The target is a PTS EIIB type-2 domain-containing protein from Bacilli.

Target sequence: MNILTVCGMGSGSSLILKMNVDEILEAEGRDAEVEACDIGSVGAHSADLILATRDFKDPLEEYSVDKIFLGNVVDKVAIKKELDKYFEGKGN

Starting antibody Fv, numbered sequentially along each chain: VH: EVQLVESGAEVKKPGSSVKVSCKASGYDFLDSIIHWVRQAPGQGLEWMGGIIVYIDKAYYAQKFQGRVTITADESTSTAYMELSSLRSEDTAVYYCAREDVNSRRPMDVWGQGTTVTVSS VL: QSALTQPASVSGSLGQSVTISCTGTSSDVGSVDYVSWYQQHPGKAPNLMIYETKRASGVSNRFSGSKSGNTASLTISGLQAEDEADYYCSSLAGFMQWVFGGGTKLTVL

In silico complex, binder last:
């Protein structure tokens, strides 16, 4: 499974989000590849799931990939809750 | 009431170092990227570097690589920029500026600027 | 060079409109979607006006951003005396590598 964390053109928020997602997935024993990228590079990546902040909803709309939009990239509890909900909907 | 307050003006000799502080208030400091931008007299804005506070990782413009060190202290909500081996060309106003990691807004809050004068 | 190119100066009369251009190199063309504009009055810090064609909080609707090709533009309508300032465009030239244009002095006649 490939997860893409998306930020503005080269800003640091996708790197923060990648670090938090990596920690959550490792603690849960899930096998997924997480890569940070900017919004301009999304089309160059193969992804099953995109994580981003809510400001990216409109520019990411053109991609049919599953998406999770977060309020705060440093809130690991909220990120974990959304990831757990997504994986439960996927049937593990 | 989001604010960045910088340390006071400095007069330095060539070859010395300067360390400017930037104290943040009114928001969660961990949500910051703190940028440092300078402006020499009569010149334009020049990005020097920035720090992603949450991961404690700094990035630098190539021109300043090796002379600038940017750090952050979470316990005091303060970022620092240290520029070493000062030259007269380093005479400038040094600004800190905040980027919120949760928005698409870039440098949306600026400090008042710190004047650094390098004279022999 | 990944520099952003701005005219050194522009002028306009009270009540009219002016447009300030910011032209990137080919490496910056894809980043014109992420161009931001700053206003700076003498002796003061820059102030964010426009990011990605959106107005920053508290900025008058007289200020608008647009883009076409490898050029971003700031348009100021209904010029007022207080609009006389320096204007800078900015964008990313790479990951965590910000660049500013050379600045444009706006004179209101």
């Amino acid at each position: 499974m490939n997860i893409l964390t998306v930020c503005g053109m080269g800003s640091g928020s996708s790197l923060i989000l990648k670090m938090n997602v990596d920690e959550i997935l490792e603690a849960e024993g899930r096998d997924a590849e997480v890569e940070a990228c900017d919004i301009g590079s999304v089309g160059a990546h193969s992804a099953d799931l995109i994580l981003a902040t809510r400001d990216f909803k409109d520019p990411l709309e053109e991609y049919s990939v599953d998406k999770i939009f977060l309020g705060n990239v440093v809130d690991k509890v909220a990120i974990k809750k959304e990831l757990d909900k997504y994986f439960e909907g996927k049937g593990n | 009431e989001v604010q960045l307050v910088e340390s006071g003006a400095e007069v330095k000799k060539p070859g010395s170092s300067v360390k400017v502080s930037c104290k943040a208030s009114g928001y969660d400091f961990l949500d910051s990227i703190i940028h440092w931008v300078r402006q020499a007299p009569g010149q334009g804005l020049e990005w020097m570097g920035g720090i992603i506070v949450y991961i404690d990782k700094a990035y630098y413009a190539q021109k300043f690589q090796g002379r600038v060190t940017i750090t952050a202290d979470e316990s005091t909500s303060t970022a620092y920029m240290e520029l070493s081996s000062l030259r007269s060309e380093d005479t400038a106003v040094y600004y800190c500026a905040r980027e919120d990691v949760n928005s698409r807004r870039p440098m949306d809050v600026w400090g008042q600027g710190t004047t650094v004068t390098v004279s022999s | 060079q990944s520099a952003l190119t701005q005219p050194a100066s522009v002028s306009g009369s009270l009540g009219q409109s002016v447009t300030i251009s910011c032209t990137g190199t080919s490496s910056d063309v894809g980043s014109v979607d992420y161009v931001s504009w700053y206003q700076q009055h003498p002796g003061k810090a820059p102030n964010l006006m426009i990011y990605e064609t959106k107005r920053a909080s508290g900025v008058s609707n007289r200020f608008s951003g647009s883009k076409s090709g490898n050029t971003a533009s700031l348009t100021i309508s209904g010029l007022q005396a207080e609009d006389e300032a320096d204007y800078y465009c900015s964008s990313l030239a790479g990951f965590m590598q910000w660049v500013f244009g050379g600045g444009t002095k706006l004179t209101v006649l």

All structures and outcomes here are model predictions, not experimental findings.

## Mutant 1

Heavy-chain Asn102 hydrogen-bonds to target Asn72 and Val73, while heavy-chain Arg104 engages target Asp55 and Phe56. How does Asn102Leu + Arg104Tyr affect recognition?

Result: Predicted recognition suffers. The leucine only grazes the target, the tyrosine shifts to target Gly8, Ser13 and Thr53, and both positions lose their hydrogen bonds, a likely cost.

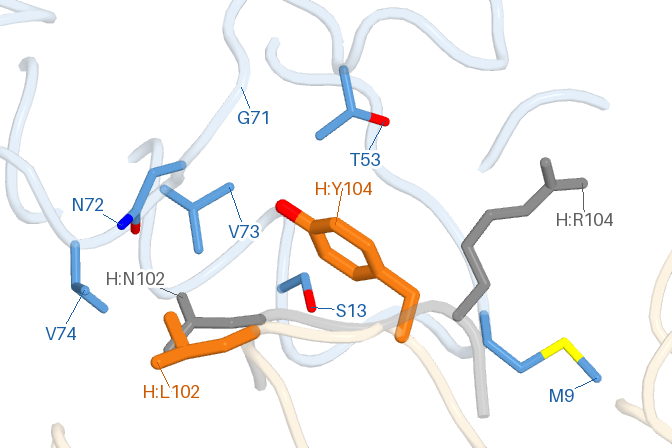
Heavy-chain Asn102Leu + Arg104Tyr near target Ser13, Thr53 and Asn72, with old side chains gray, new ones orange and target residues blue. Each close-up shows one of several predicted models, with close polar atoms joined by dashes; the description keeps to bonds found in a majority of the models.

## Mutant 2

Heavy-chain Ile33 brushes target Gly12, and heavy-chain Ile55 rests on target Leu15, Ile16 and Met19. Does the antibody bind better with Ile33Asn + Ile55Leu?

Result: Yes, it is predicted to bind better, and becomes the incumbent. The asparagine hydrogen-bonds to the backbone of target Ser11, while the leucine keeps the same helix contacts. The new bond may explain the gain, but neither swap is tested alone.

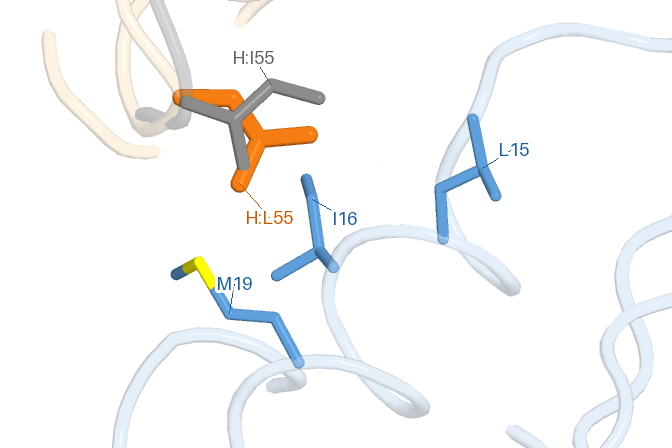
Heavy-chain Ile55Leu beside target Leu15, Ile16 and Met19.

## Mutant 3

Heavy-chain Ile52 touches target Ile16, and heavy-chain Leu55 covers target Leu15, Ile16 and Met19. Does Ile52Tyr + Leu55Met make a weaker binder?

Result: Yes, a weaker one in the prediction. The tyrosine hydrogen-bonds to the target backbone at Gly10 and Gly12, but heavy-chain Asn33 and Glu99 lose their hold on target Ser11, and the methionine leaves target Met19. These losses seem to outweigh the new bonds.

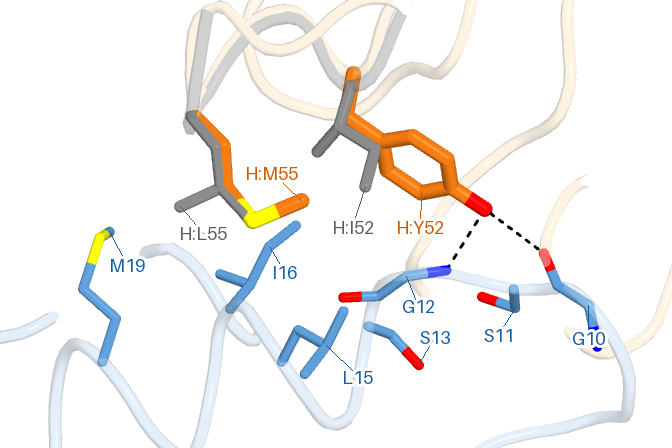
Heavy-chain Ile52Tyr + Leu55Met with target Gly10, Ser11, Gly12, Leu15 and Ile16.

## Mutant 4

Light-chain Tyr34 lies against target Gly8, Met9 and Ile39 and hydrogen-bonds to target Asp38. Does Tyr34Leu improve binding?

Result: No, it makes predicted binding worse. Leucine still meets target Met9 and Ile39 but loses Gly8 and Asp38, suggesting that the ring's reach or its hydroxyl matters.

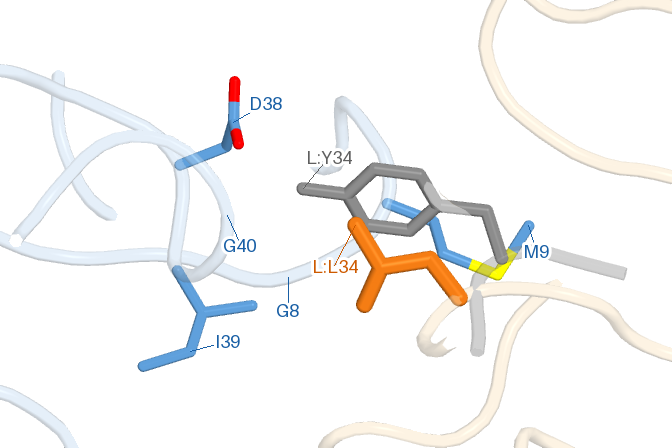
Light-chain Tyr34Leu near target Gly8, Met9, Asp38 and Ile39.

## Mutant 5

Heavy-chain Asn33 bonds to the backbone of target Ser11, and heavy-chain Val101 sits against target Ile16 and Val73. What does Asn33His + Val101His do to recognition?

Result: Computed recognition suffers badly. The antibody cannot be placed reliably on the target, so contacts offer no explanation. The rings may be too bulky at either site or both.

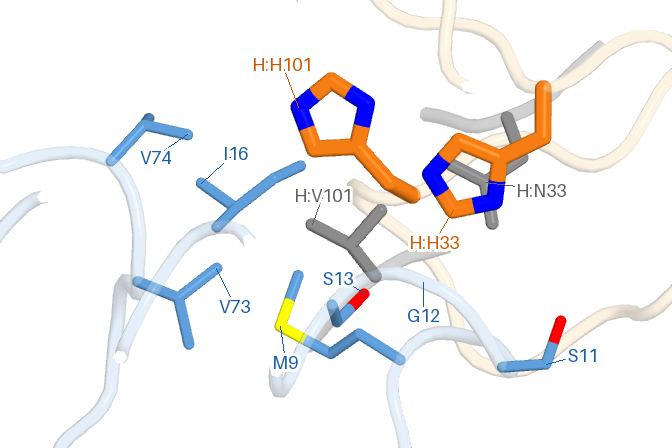
Heavy-chain Asn33His + Val101His with target Ser11, Ile16 and Val73.

## Mutant 6

Heavy-chain Val101 touches target Ile16 and Val73; heavy-chain Arg104 meets target Asp55 and Phe56, its backbone bonding to the aspartate. Is binding better with Val101Tyr + Arg104Gln?

Result: No, it is predicted to be far worse. The tyrosine adds contact with target Val74, while the glutamine keeps both neighbours without the hydrogen bond. A large ring may fit poorly in valine's place, though this pair cannot settle the blame.

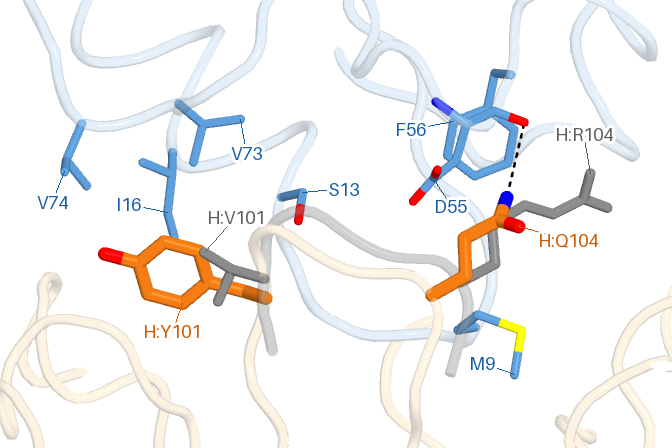
Heavy-chain Val101Tyr + Arg104Gln near target Ile16, Asp55, Phe56, Val73 and Val74.

## Mutant 7

Heavy-chain Tyr54 spans target Ile16, Met19, Asn20 and Val74, hydrogen-bonding to Asn20. Would Tyr54Ile weaken the binder?

Result: Yes, the modelled binder is much weaker. Isoleucine reaches only target Ile16 and Val74. Tyrosine probably suits this helix because it offers both a broad hydrophobic face and a polar tip.

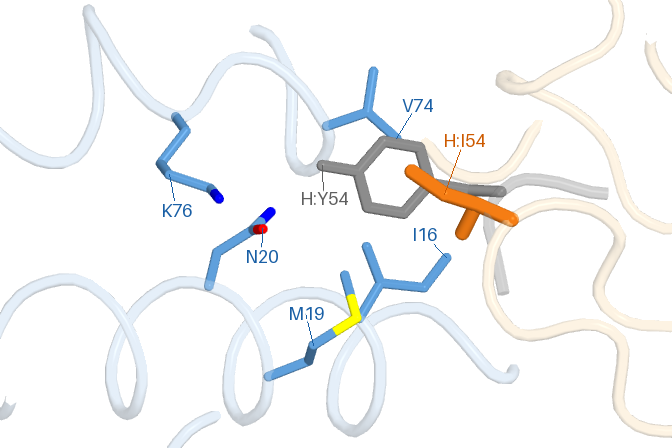
Heavy-chain Tyr54Ile beside target Ile16, Met19, Asn20 and Val74.

## Mutant 8

Heavy-chain Leu55 contacts target Leu15, Ile16 and Met19, and heavy-chain Val101 contacts target Ile16 and Val73. Does Leu55Ile + Val101Tyr improve binding?

Result: No, expected binding is far worse. The isoleucine keeps the same partners and the tyrosine again reaches target Val74, while heavy-chain Arg104 trades its backbone bond to target Asp55 for a salt bridge. Since the isoleucine merely restores the starting residue, suspicion falls on the tyrosine shared with mutant 6.

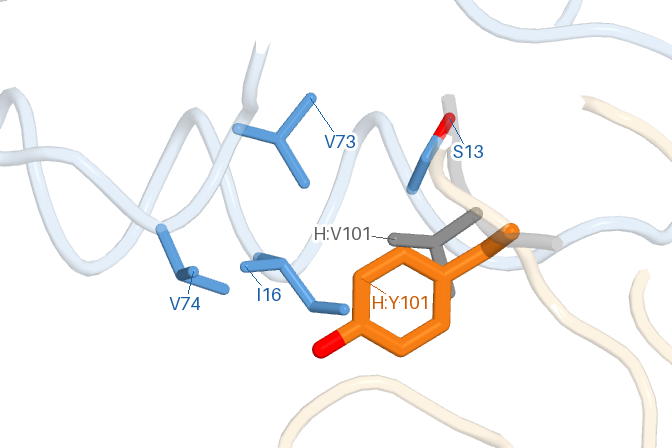
Heavy-chain Val101Tyr with target Ser13, Ile16, Val73 and Val74.

## Mutant 9

Heavy-chain Asp31 sits at the interface's edge, just brushing target Asn72 and Val74. What is the effect of Asp31Asn on recognition?

Result: Predicted recognition improves, and this mutant becomes the incumbent. The contacts are unchanged and do not explain the gain; removing a negative charge may help.

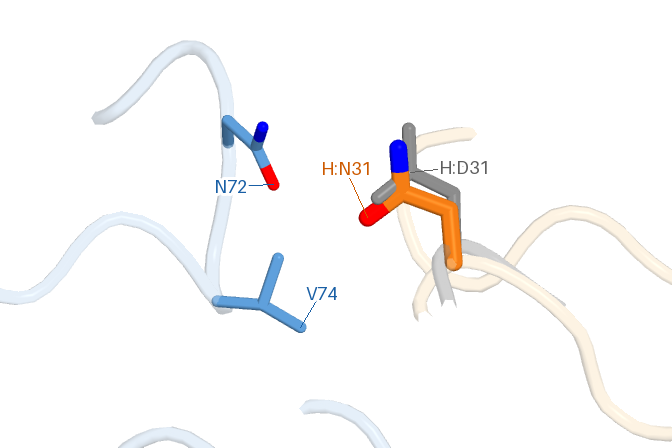
Heavy-chain Asp31Asn near target Asn72 and Val74.

## Mutant 10

Heavy-chain Ile52 touches target Ile16, and light-chain Leu92 lies on target Met9 and Gly10. Does the antibody bind better with Ile52Trp + Leu92Ile?

Result: No, far worse by prediction. The tryptophan leaves target Ile16 for Ser11, Gly12 and Leu15, bonding to the serine's backbone, and the new isoleucine loses target Gly10. As in mutant 3, an aromatic at heavy-chain 52 may crowd the target loop, though neither mutant isolates it.

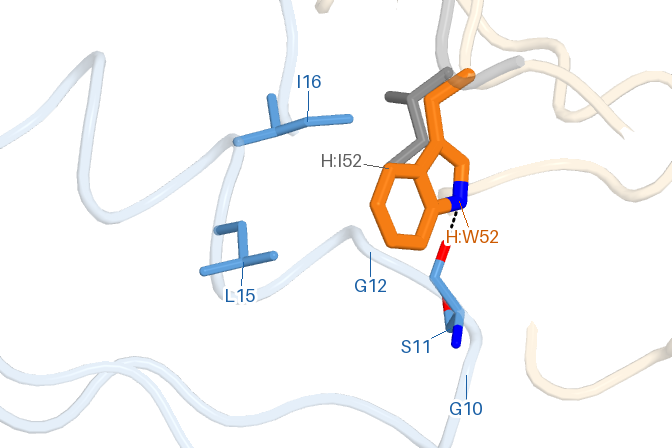
Heavy-chain Ile52Trp beside target Ser11, Gly12, Leu15 and Ile16.

## Mutant 11

Light-chain Leu92 still rests on target Met9 and Gly10. Does Leu92Ala make this a weaker binder?

Result: Not weaker; it is predicted to be stronger, and becomes the incumbent. Alanine keeps only target Met9, but heavy-chain Glu99 now hydrogen-bonds to target Ser11, and the heavy-chain Val101 backbone to target Ser13. The smaller side chain may let the target loop settle against the heavy chain.

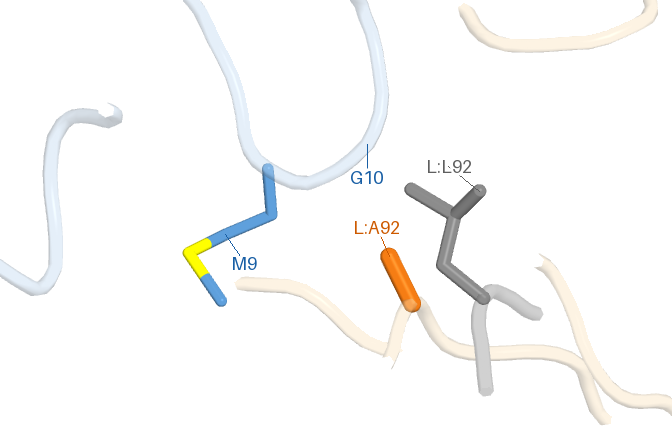
Light-chain Leu92Ala with target Met9 and Gly10.

## Mutant 12

Heavy-chain Arg104 now lies along target Asp55, Phe56 and Pro59, bonding to the aspartate's backbone. Does Arg104Gln improve binding?

Result: No, the computed effect is roughly neutral, so the incumbent stays. Glutamine loses target Pro59 but retains Phe56 and hydrogen-bonds to Asp55. The positive charge appears dispensable, which further implicates the tyrosine in mutant 6.

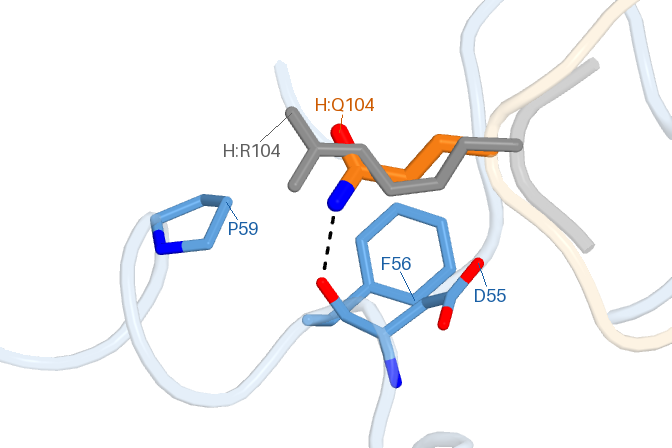
Heavy-chain Arg104Gln near target Asp55, Phe56 and Pro59.

## Mutant 13

Light-chain Phe95 nestles among target Cys7, Gly12, Leu15, Ala36, Cys37 and Asp38. How does recognition respond to Phe95Leu?

Result: Predicted recognition looks essentially the same, and the incumbent stands. Leucine touches only target Leu15, and light-chain Trp98 loses its bond to the backbone of target Gly10. The ring's broad contact apparently contributes little.

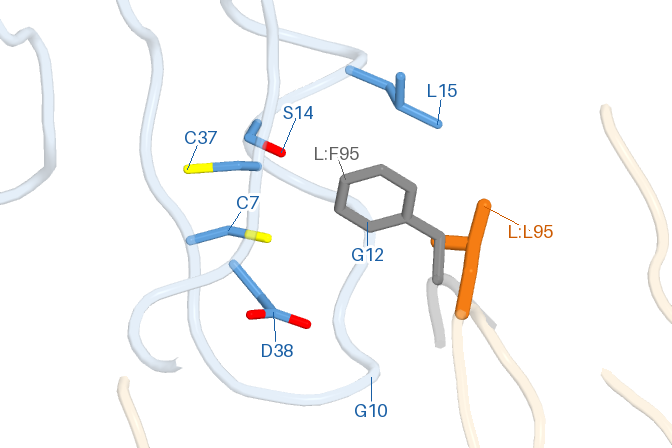
Light-chain Phe95Leu with target Cys7, Gly12, Leu15, Cys37 and Asp38.

## Mutant 14

The same light-chain Phe95 reaches from target Gly12 and Leu15 to the strands carrying target Cys7 and Ala36 to Asp38. Is binding better with Phe95Tyr?

Result: No, modelled binding is about the same, and the swap is not kept. Tyrosine hydrogen-bonds to target Ser14 and the backbones of target Ala36 and Cys37, while light-chain Trp98 again loses its bond. That loss and the cost of burying a hydroxyl may cancel the gains.

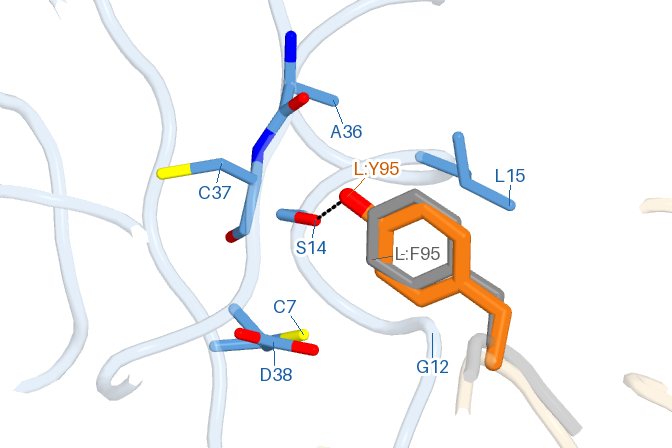
Light-chain Phe95Tyr beside target Ser14, Leu15, Ala36 and Cys37.

## Mutant 15

Heavy-chain Asn102 bonds to target Asn72 and the Val73 backbone, and light-chain Ala92 touches target Met9. Does Asn102Asp + Ala92Glu weaken the binder?

Result: Yes, it is predicted to be far weaker. The aspartate loses the bond to target Asn72, though its backbone gains one to target Thr53, and the glutamate bonds to the target backbone at Met9 and Gly10. Burying either acid may cost more than these bonds repay.

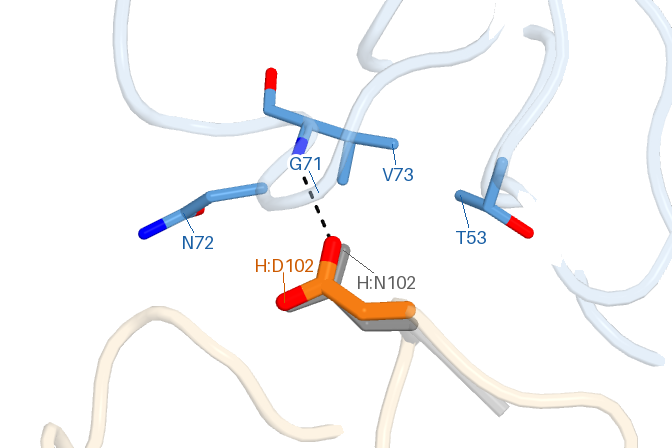
Heavy-chain Asn102Asp near target Thr53, Gly71, Asn72 and Val73.

## Which design is best overall?

Mutant 11 is, with far better predicted binding than the start and a confidently modelled interface. It carries heavy-chain Asp31Asn + Ile33Asn + Ile55Leu and light-chain Leu92Ala.

Final sequence: VH: EVQLVESGAEVKKPGSSVKVSCKASGYDFLNSNIHWVRQAPGQGLEWMGGIIVYLDKAYYAQKFQGRVTITADESTSTAYMELSSLRSEDTAVYYCAREDVNSRRPMDVWGQGTTVTVSS VL: QSALTQPASVSGSLGQSVTISCTGTSSDVGSVDYVSWYQQHPGKAPNLMIYETKRASGVSNRFSGSKSGNTASLTISGLQAEDEADYYCSSAAGFMQWVFGGGTKLTVL

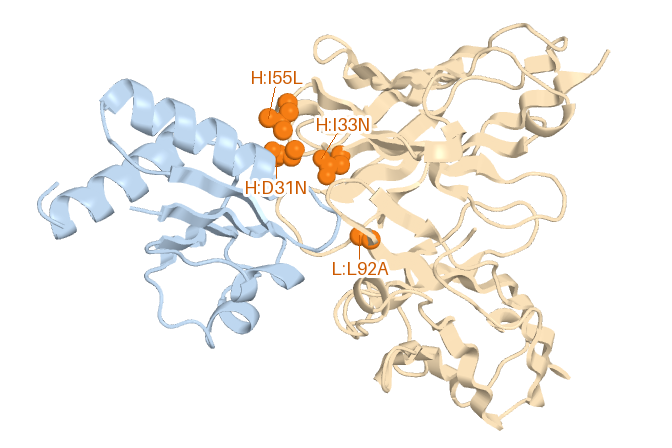
The whole final complex, with the target pale blue, the binder pale orange and side chains that differ from the start as orange spheres.

## What does this target want from a binder?

On the target's hydrophobic patch of Leu15, Ile16, Met19, Val73 and Val74, the predictions favour aliphatic side chains at heavy-chain 52, 55 and 101, with heavy-chain Tyr54 reaching target Asn20. Around the target's Met9 to Ser13 stretch, they favour polar partners at heavy-chain 33 and 99, a small residue at light-chain 92 and tyrosine at light-chain 34.

They also prefer neutral asparagine at heavy-chain 31 and, judging only from paired swaps, at heavy-chain 102, facing target Asn72. Heavy-chain 104 accepts arginine or glutamine beside target Asp55, and light-chain 95 accepts phenylalanine, leucine or tyrosine.

The predictions argue against aliphatic replacements for heavy-chain Tyr54 or light-chain Tyr34. Paired swaps also warn against rings at heavy-chain 52 or 101 and new acids within the interface, even where these add contacts or hydrogen bonds.